The target was kelch-like protein 3 isoform X1 from Pomacea canaliculata.

Target sequence: MQQTRNKLVTKEEEGGMHIINKNAGNNVLANLQDFRTKGILYDVVLKIEDQMIFAHRSILAISSEYFRAMFVDHFKEHHTLEVTLESVSAESAASLVDYMYTGQLNVTKEGVQYLIVVADQWQMTDVKDLCAKFMEQQLEPANCLGVWEFAERYHCDMLQIQSEQLLKQRFPAIVLTPEFSYFIF

Starting minibinder sequence: MPMSEEDKERKAELKKALRKKVEEYVKAYAEFKRLLKDPKASTKEIIEIYRQMSALFDIIMALMKELAKF

Predicted starting complex, target first:
């Protein structure tokens, strides 16, 4: 992981000097990411399947309304070092935690659905919406039934509308497919 | 969340209703195609079967949305 270097500038104001570090916030996040990945100076552990993700409650709560409710609004859970999370991919959860520290997230055709599931659970709405928009670009007659079902389950509004429109347009052909037959039987 | 016996019965009822409406849609679509190829078919007949297909699709989607809750 690359640490952000300081960018110090100065301004003279009213007989004094004002020093500004333009990278202060990025430097803090980069160091916190380095600490947590080394297993030091963390204050919470997310346990998902058999994987442990070290993190900071404040960073999680800032980035996720789910963790904000857990760590800020439900004070008793604030004291628990380990949090067990269910029904999410460990790989996708790790990527979203990395994103909270780095601001970078790689979204692929093969992984986007798993990212949406975690982002939905963690109420990371901006990430969820961007991932859903990526899925909209992948929408085709061959996948529109499955995408419609996914969008209904995870409440992806525009994806739901677009998949339903394509489903209506292509329904005579889709209704005869084995995939649709399995859905209704 | 585990399904109760009541939920399993409701899901089965929804699937049965869905299959019935899908069968009606397939029949309406076959009739629609037949009318489009018939030079003696009236515009009124074609519009009516198209309206029937649209209504059936709306019902099918409502049933599918109910099933998605399970």

All structures and binding outcomes described here were computed, and none was measured.

## Step 1: Positions 29, 61 and 64

Y29V, M61W and M64W together seemed to diminish predicted affinity greatly relative to the starting design, which remained the current lead. The binder's Tyr29 had rested against target Pro172, while its Met61 and Met64 flanked target Trp148, with Met64 also reaching target Phe180 and Phe183. The variant could not be placed reliably on the target. Two rigid indole rings may have been too bulky for space that flexible methionines had filled.

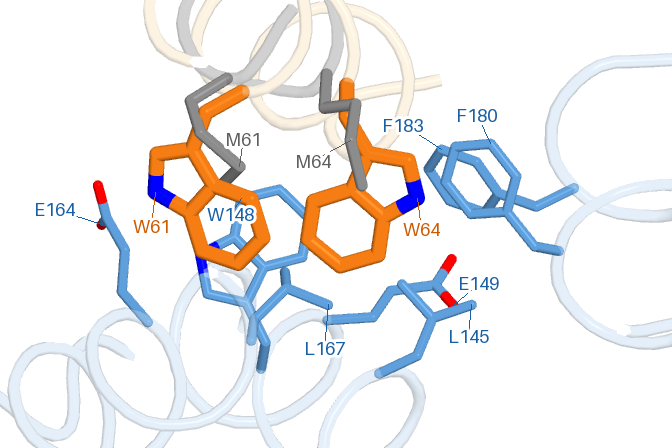
M64W and M61W overlaid on the lead's pose near target Trp148, Leu167 and Phe183, with old side chains gray, new ones orange and target residues blue. In every panel, a dashed line is a polar contact in that particular model; the text goes by what most predictions agree on, which may be fewer bonds.

## Step 2: Positions 22, 25 and 65

The V22I, Y25I, K65S variant was compared with the current lead, and its predicted binding was judged far worse. No dependable complex emerged. In the lead, binder Val22 touched target Phe180, and binder Tyr25 lay against target Phe171 and Pro172. Binder Lys65 ran past target Trp148 and Glu152 and formed a salt bridge with target Glu164. Serine has neither the reach nor the charge for that role, although its share of the loss was not isolated.

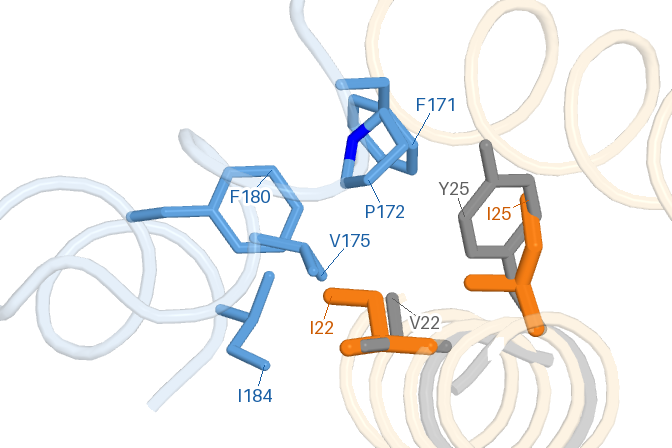
V22I and Y25I overlaid on the lead's pose near target Phe171, Pro172 and Phe180.

## Step 3: Positions 18 and 64

L18M with M64P appeared to impair modelled binding severely. Binder Leu18 had contacted target Ile184, and the variant's binding mode was uncertain. Proline lacks a backbone amide hydrogen, so it probably disturbed the binder's second helix as well as removing the methionine that met three target aromatic rings.

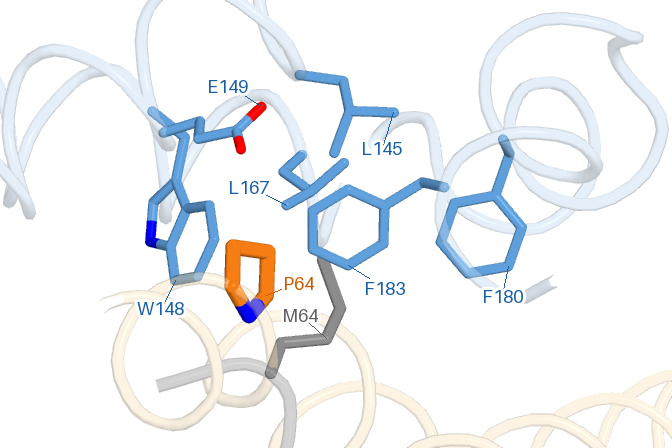
M64P overlaid on the lead's pose near target Trp148, Phe180 and Phe183.

## Step 4: Positions 29, 57 and 58

After Y29F, F57I and D58E, the binder was predicted to hold the target more loosely than the current lead did. Binder Phe29 kept the contact with target Pro172, and binder Glu58 formed a salt bridge with target Lys168, which the aspartate had only grazed. Binder Ile57 still met target Lys168 and Phe171 but no longer reached Leu167. That lost hydrophobic contact may have outweighed the new ion pair.

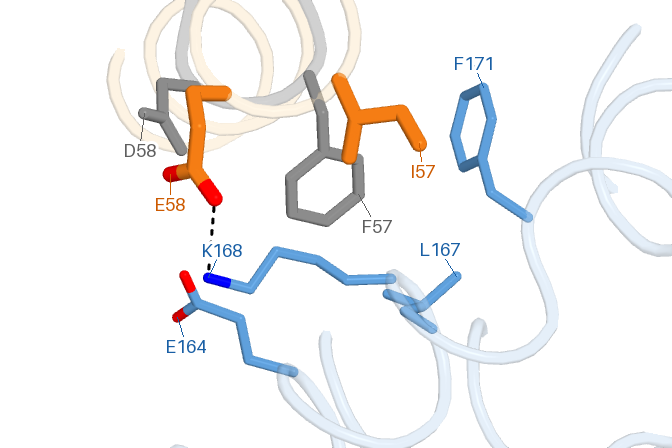
F57I and D58E beside target Leu167, Lys168 and Phe171.

## Step 5: Positions 54, 57 and 64

Judged against the current lead, S54I, F57M and M64Q conferred greatly diminished binding in the model. Binder Ser54 had only brushed target Lys168, but the other two substitutions altered well-connected hydrophobic residues. With no trustworthy pose to inspect, one plausible explanation was that removing a ring and setting a polar amide among the target's aromatics weakened the nonpolar core.

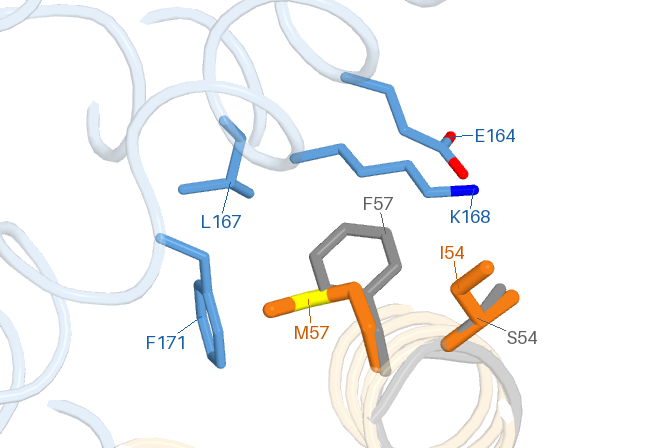
F57M and S54I overlaid on the lead's pose near target Leu167, Lys168 and Phe171.

## Step 6: Positions 18 and 61

L18E and M61E seemed to reduce predicted affinity sharply, and the model found no convincing complex. Binder Leu18 had met target Ile184, while binder Met61 had met target Trp148, Glu164 and Leu167. Both substitutions put charge where nonpolar side chains had sat, and binder Glu61 may also have been repelled by target Glu164.

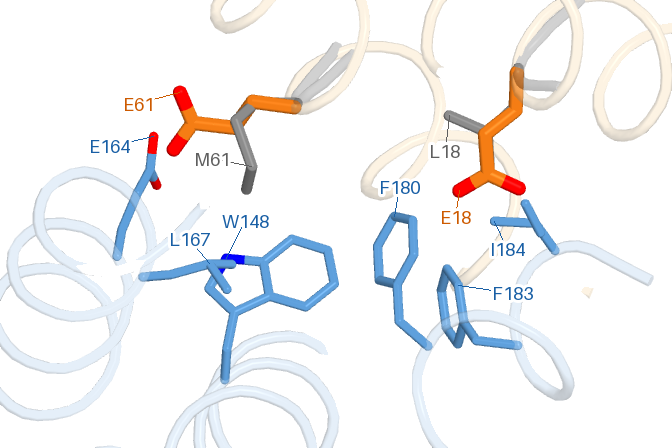
M61E and L18E overlaid on the lead's pose near target Trp148, Glu164 and Ile184.

## Step 7: Positions 15, 60 and 68

The K15F, I60F, A68H variant was assessed next, and its predicted binding was judged about equivalent, so the current lead was kept. Binder Phe15 lost the lysine's contact with target Phe185. Binder Phe60 touched target Phe180 as well as Phe171, but binder Met64 lost Phe180. Binder His68 met target Glu149 and Glu152, where alanine had hardly reached, and binder Asp58 paired with target Lys168. Gains and losses may have cancelled.

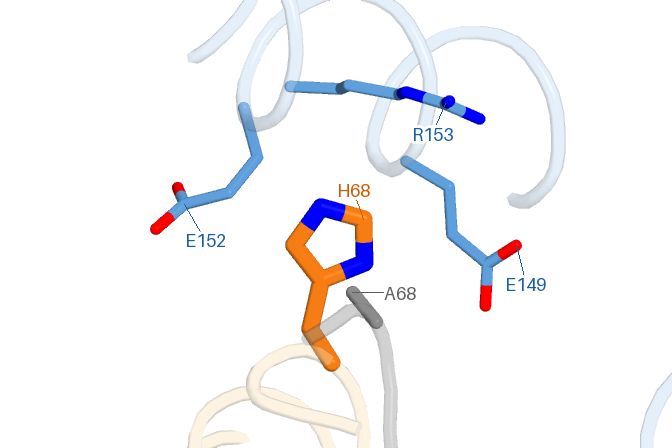
A68H beside target Glu149, Glu152 and Arg153.

## Step 8: Positions 15, 25 and 58

K15M, Y25R and D58E appeared to impair predicted binding heavily. The variant had no reliable pose. Binder Lys15 had lain against target Phe185, and binder Asp58 had been marginal to the interface. Replacing binder Tyr25 with arginine brought a charge to the nonpolar surface of target Phe171 and Pro172, a possible cause of the decline.

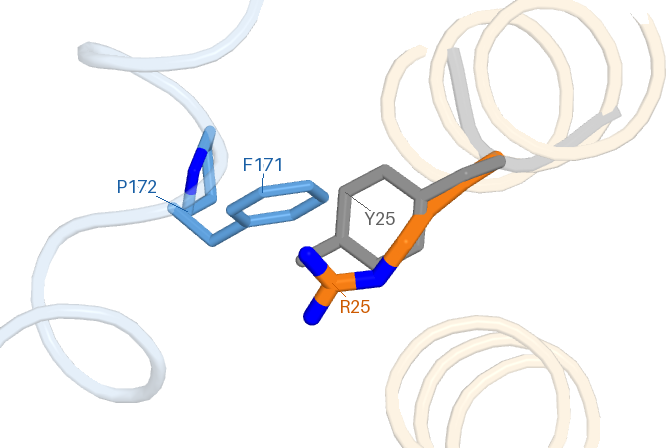
Y25R overlaid on the lead's pose near target Phe171 and Pro172.

## Step 9: Positions 15 and 29

After K15R and Y29L, the binder was predicted to hold the target more tightly, and this variant became the current lead. Binder Arg15 only skimmed target Ile184 and Phe185, while binder Leu29 preserved the contact with target Pro172. Nearby, binder Tyr25 shifted from target Pro172 to Val175, and binder Val26 gained target Leu176. The smaller leucine may have let the first helix settle more closely onto this hydrophobic patch, though neither substitution was tested alone.

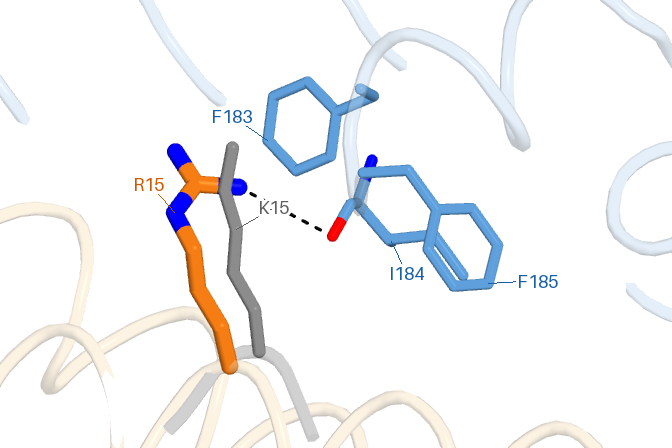
K15R beside target Phe183, Ile184 and Phe185.

## Step 10: Positions 15, 61 and 68

Judged against the current lead, R15K, M61V and A68V conferred improved predicted binding, and all three were carried forward alongside Y29L. The binder's restored Lys15 lay against target Phe185 and hydrogen-bonded to its backbone, while binder Arg19 engaged target Ile184 as in the starting design. Binder Val61 kept only target Glu164 from the methionine's contacts.

Binder Val68, however, reached target Trp148, Glu152 and Arg153, and its backbone formed a hydrogen bond with Arg153. Firmer contacts at both ends of the interface may have more than repaid the loss at position 61.

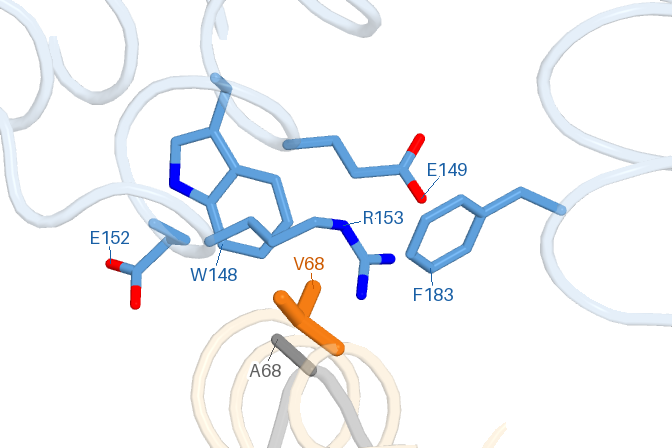
A68V beside target Trp148, Glu152 and Arg153.

## Step 11: Positions 60 and 65

I60V with K65F seemed to lower predicted affinity drastically, leaving the binding mode unresolved. Valine shortened a binder side chain that had touched target Phe171. Phenylalanine could not reproduce the salt bridge from binder Lys65 to target Glu164, and probably suited that acidic neighborhood poorly.

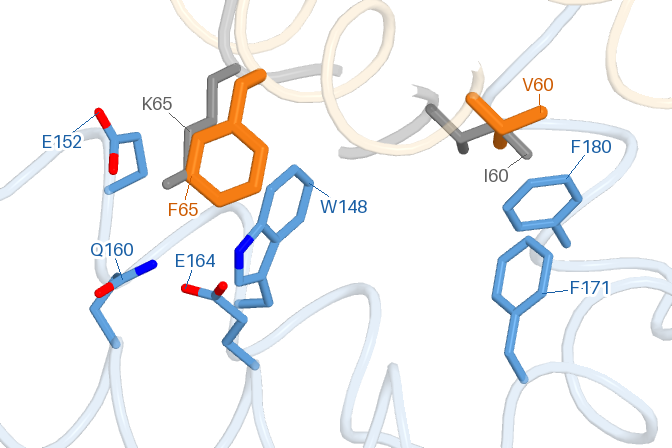
K65F and I60V with target Trp148, Glu152, Glu164 and Phe171.

## Step 12: Positions 29, 57 and 58

The L29Q, F57L, D58W variant was set against the current lead, and its modelled binding was judged worse. Binder Gln29 stayed against target Pro172 and added a hydrogen bond to its backbone. Binder Leu57, like the earlier isoleucine, missed target Leu167. In the lead, binder Asp58 and Ser54 held target Lys168 through a salt bridge and a hydrogen bond. Both vanished, and binder Trp58 found no lasting partner, so the loss probably arose in this region.

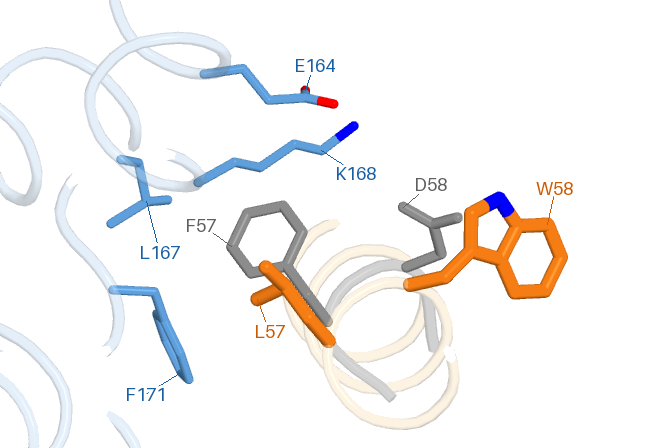
F57L and D58W beside target Leu167, Lys168 and Phe171.

## Step 13: Positions 25 and 54

Y25D and S54D appeared to impair predicted binding. Binder Asp25 scarcely reached target Phe171 and Val175, which the tyrosine had covered. Binder Asp54 formed a salt bridge with target Lys168, but binder Asp58 lost its own, and binder Val61 parted from target Glu164. The variant had apparently traded one ion pair for another while giving up nonpolar contact.

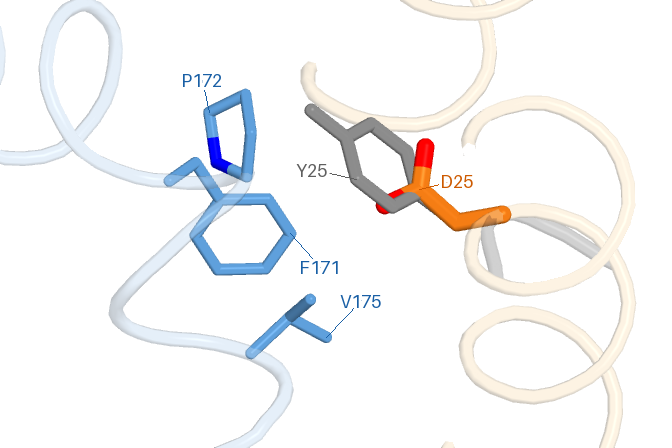
Y25D beside target Phe171, Pro172 and Val175.

## Step 14: Positions 18 and 25

After L18W and Y25W, the binder was expected to hold the target far more loosely than the current lead did. It could not be positioned with confidence. Tryptophan may have been too large for binder Leu18's place against target Ile184, or for binder Tyr25's place against target Phe171 and Val175.

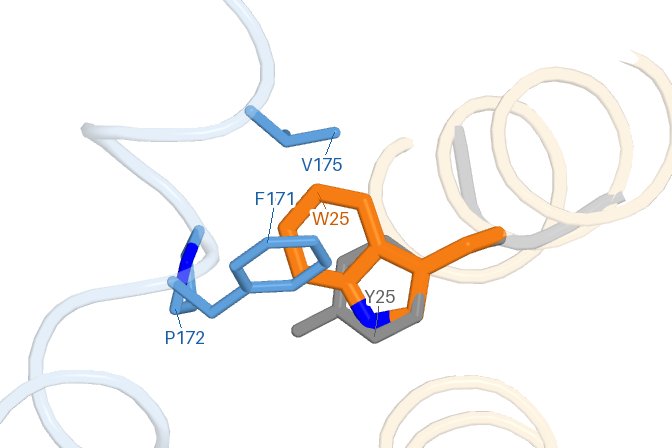
Y25W overlaid on the lead's pose near target Phe171, Pro172 and Val175.

## Step 15: Positions 61, 65 and 68

Judged against the current lead, V61N, K65I and V68L conferred much weaker predicted binding, with no credible pose. These substitutions changed three binder residues lining target Trp148, Glu152, Arg153 and Glu164. Loss of the lysine's salt bridge was a likely contributor, but the polar asparagine and longer leucine could also have mattered.

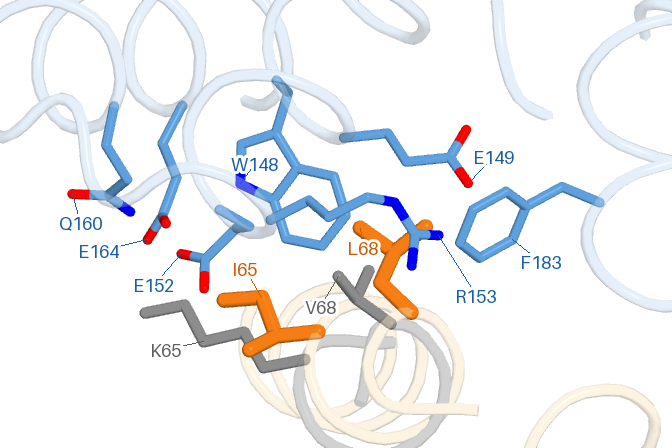
V68L and K65I overlaid on the lead's pose near target Trp148, Glu152, Arg153 and Glu164.

## Step 16: Positions 22, 65 and 68

V22L, K65N and V68L seemed to diminish predicted affinity greatly, and the complex was again uncertain. Binder Val22 had fitted against target Phe180 and Ile184, where leucine may have been crowded. Asparagine was the fourth uncharged replacement for binder Lys65 to accompany a large decline, suggesting that its charge and reach mattered.

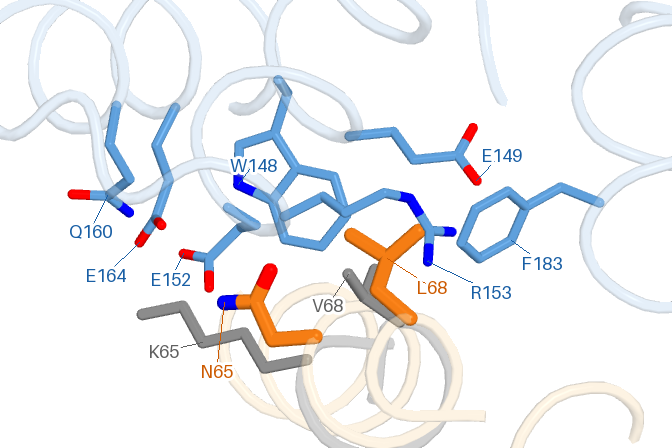
V68L and K65N overlaid on the lead's pose near target Trp148, Glu152, Arg153 and Glu164.

## Step 17: Positions 19, 57 and 68

The R19I, F57T, V68E variant was compared with the current lead, and its predicted binding was judged far worse. Binder Ile19 kept target Phe185 but lost the arginine's contact and hydrogen bond with Ile184. Binder Thr57 missed target Leu167. Binder Glu68 retained only target Trp148 and brought its negative charge close to Glu149. Losses across the interface, together with this repulsion, plausibly explained the result.

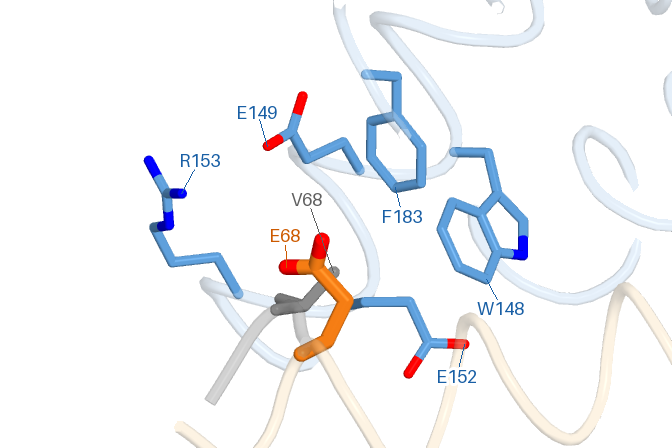
V68E beside target Trp148, Glu149, Glu152 and Arg153.

## What the predictions favor

The best design came from step 10 and differed from the start by Y29L, M61V and A68V. It had a confidently modelled interface and far better predicted binding than the starting design.

Final sequence: MPMSEEDKERKAELKKALRKKVEEYVKALAEFKRLLKDPKASTKEIIEIYRQMSALFDIIVALMKELVKF

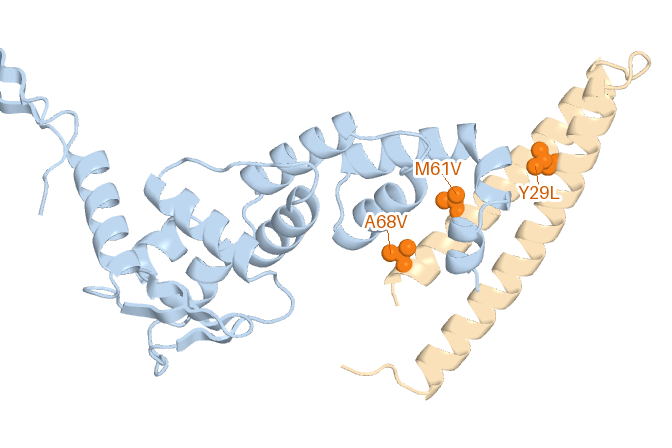
The final complex, with the target pale blue, the binder pale orange and side chains that differ from the start shown as orange spheres.

The predictions favored a hydrophobic core with polar anchors at its edges, although grouped substitutions left each residue's contribution uncertain. On the binder's first helix, this meant Leu18 and Val22 against target Ile184 and Phe180, Tyr25 across target Phe171 and Val175, and Val26 and Leu29 over the target's Pro172, Val175 and Leu176 patch. Binder Lys15 and Arg19 supplied hydrogen bonds to the target backbone at Phe185 and Ile184.

On the second helix, the predictions favored Phe57, large enough to reach target Leu167, a substantial hydrophobic residue at 60 against target Phe171, and flexible Met64 among target Trp148, Phe180 and Phe183. Compact valines suited binder positions 61 and 68. Binder Lys65 provided a positive charge for target Glu164, while binder Ser54 and Asp58 held target Lys168.

The predictions argued against charged residues at binder positions 18 and 25, tryptophan at 18, 25, 61 or 64, proline or glutamine at 64, and smaller side chains at 57. They also disfavored removing the charge of binder Lys65 or placing glutamate at binder positions 61 and 68, beside the target's own acidic residues.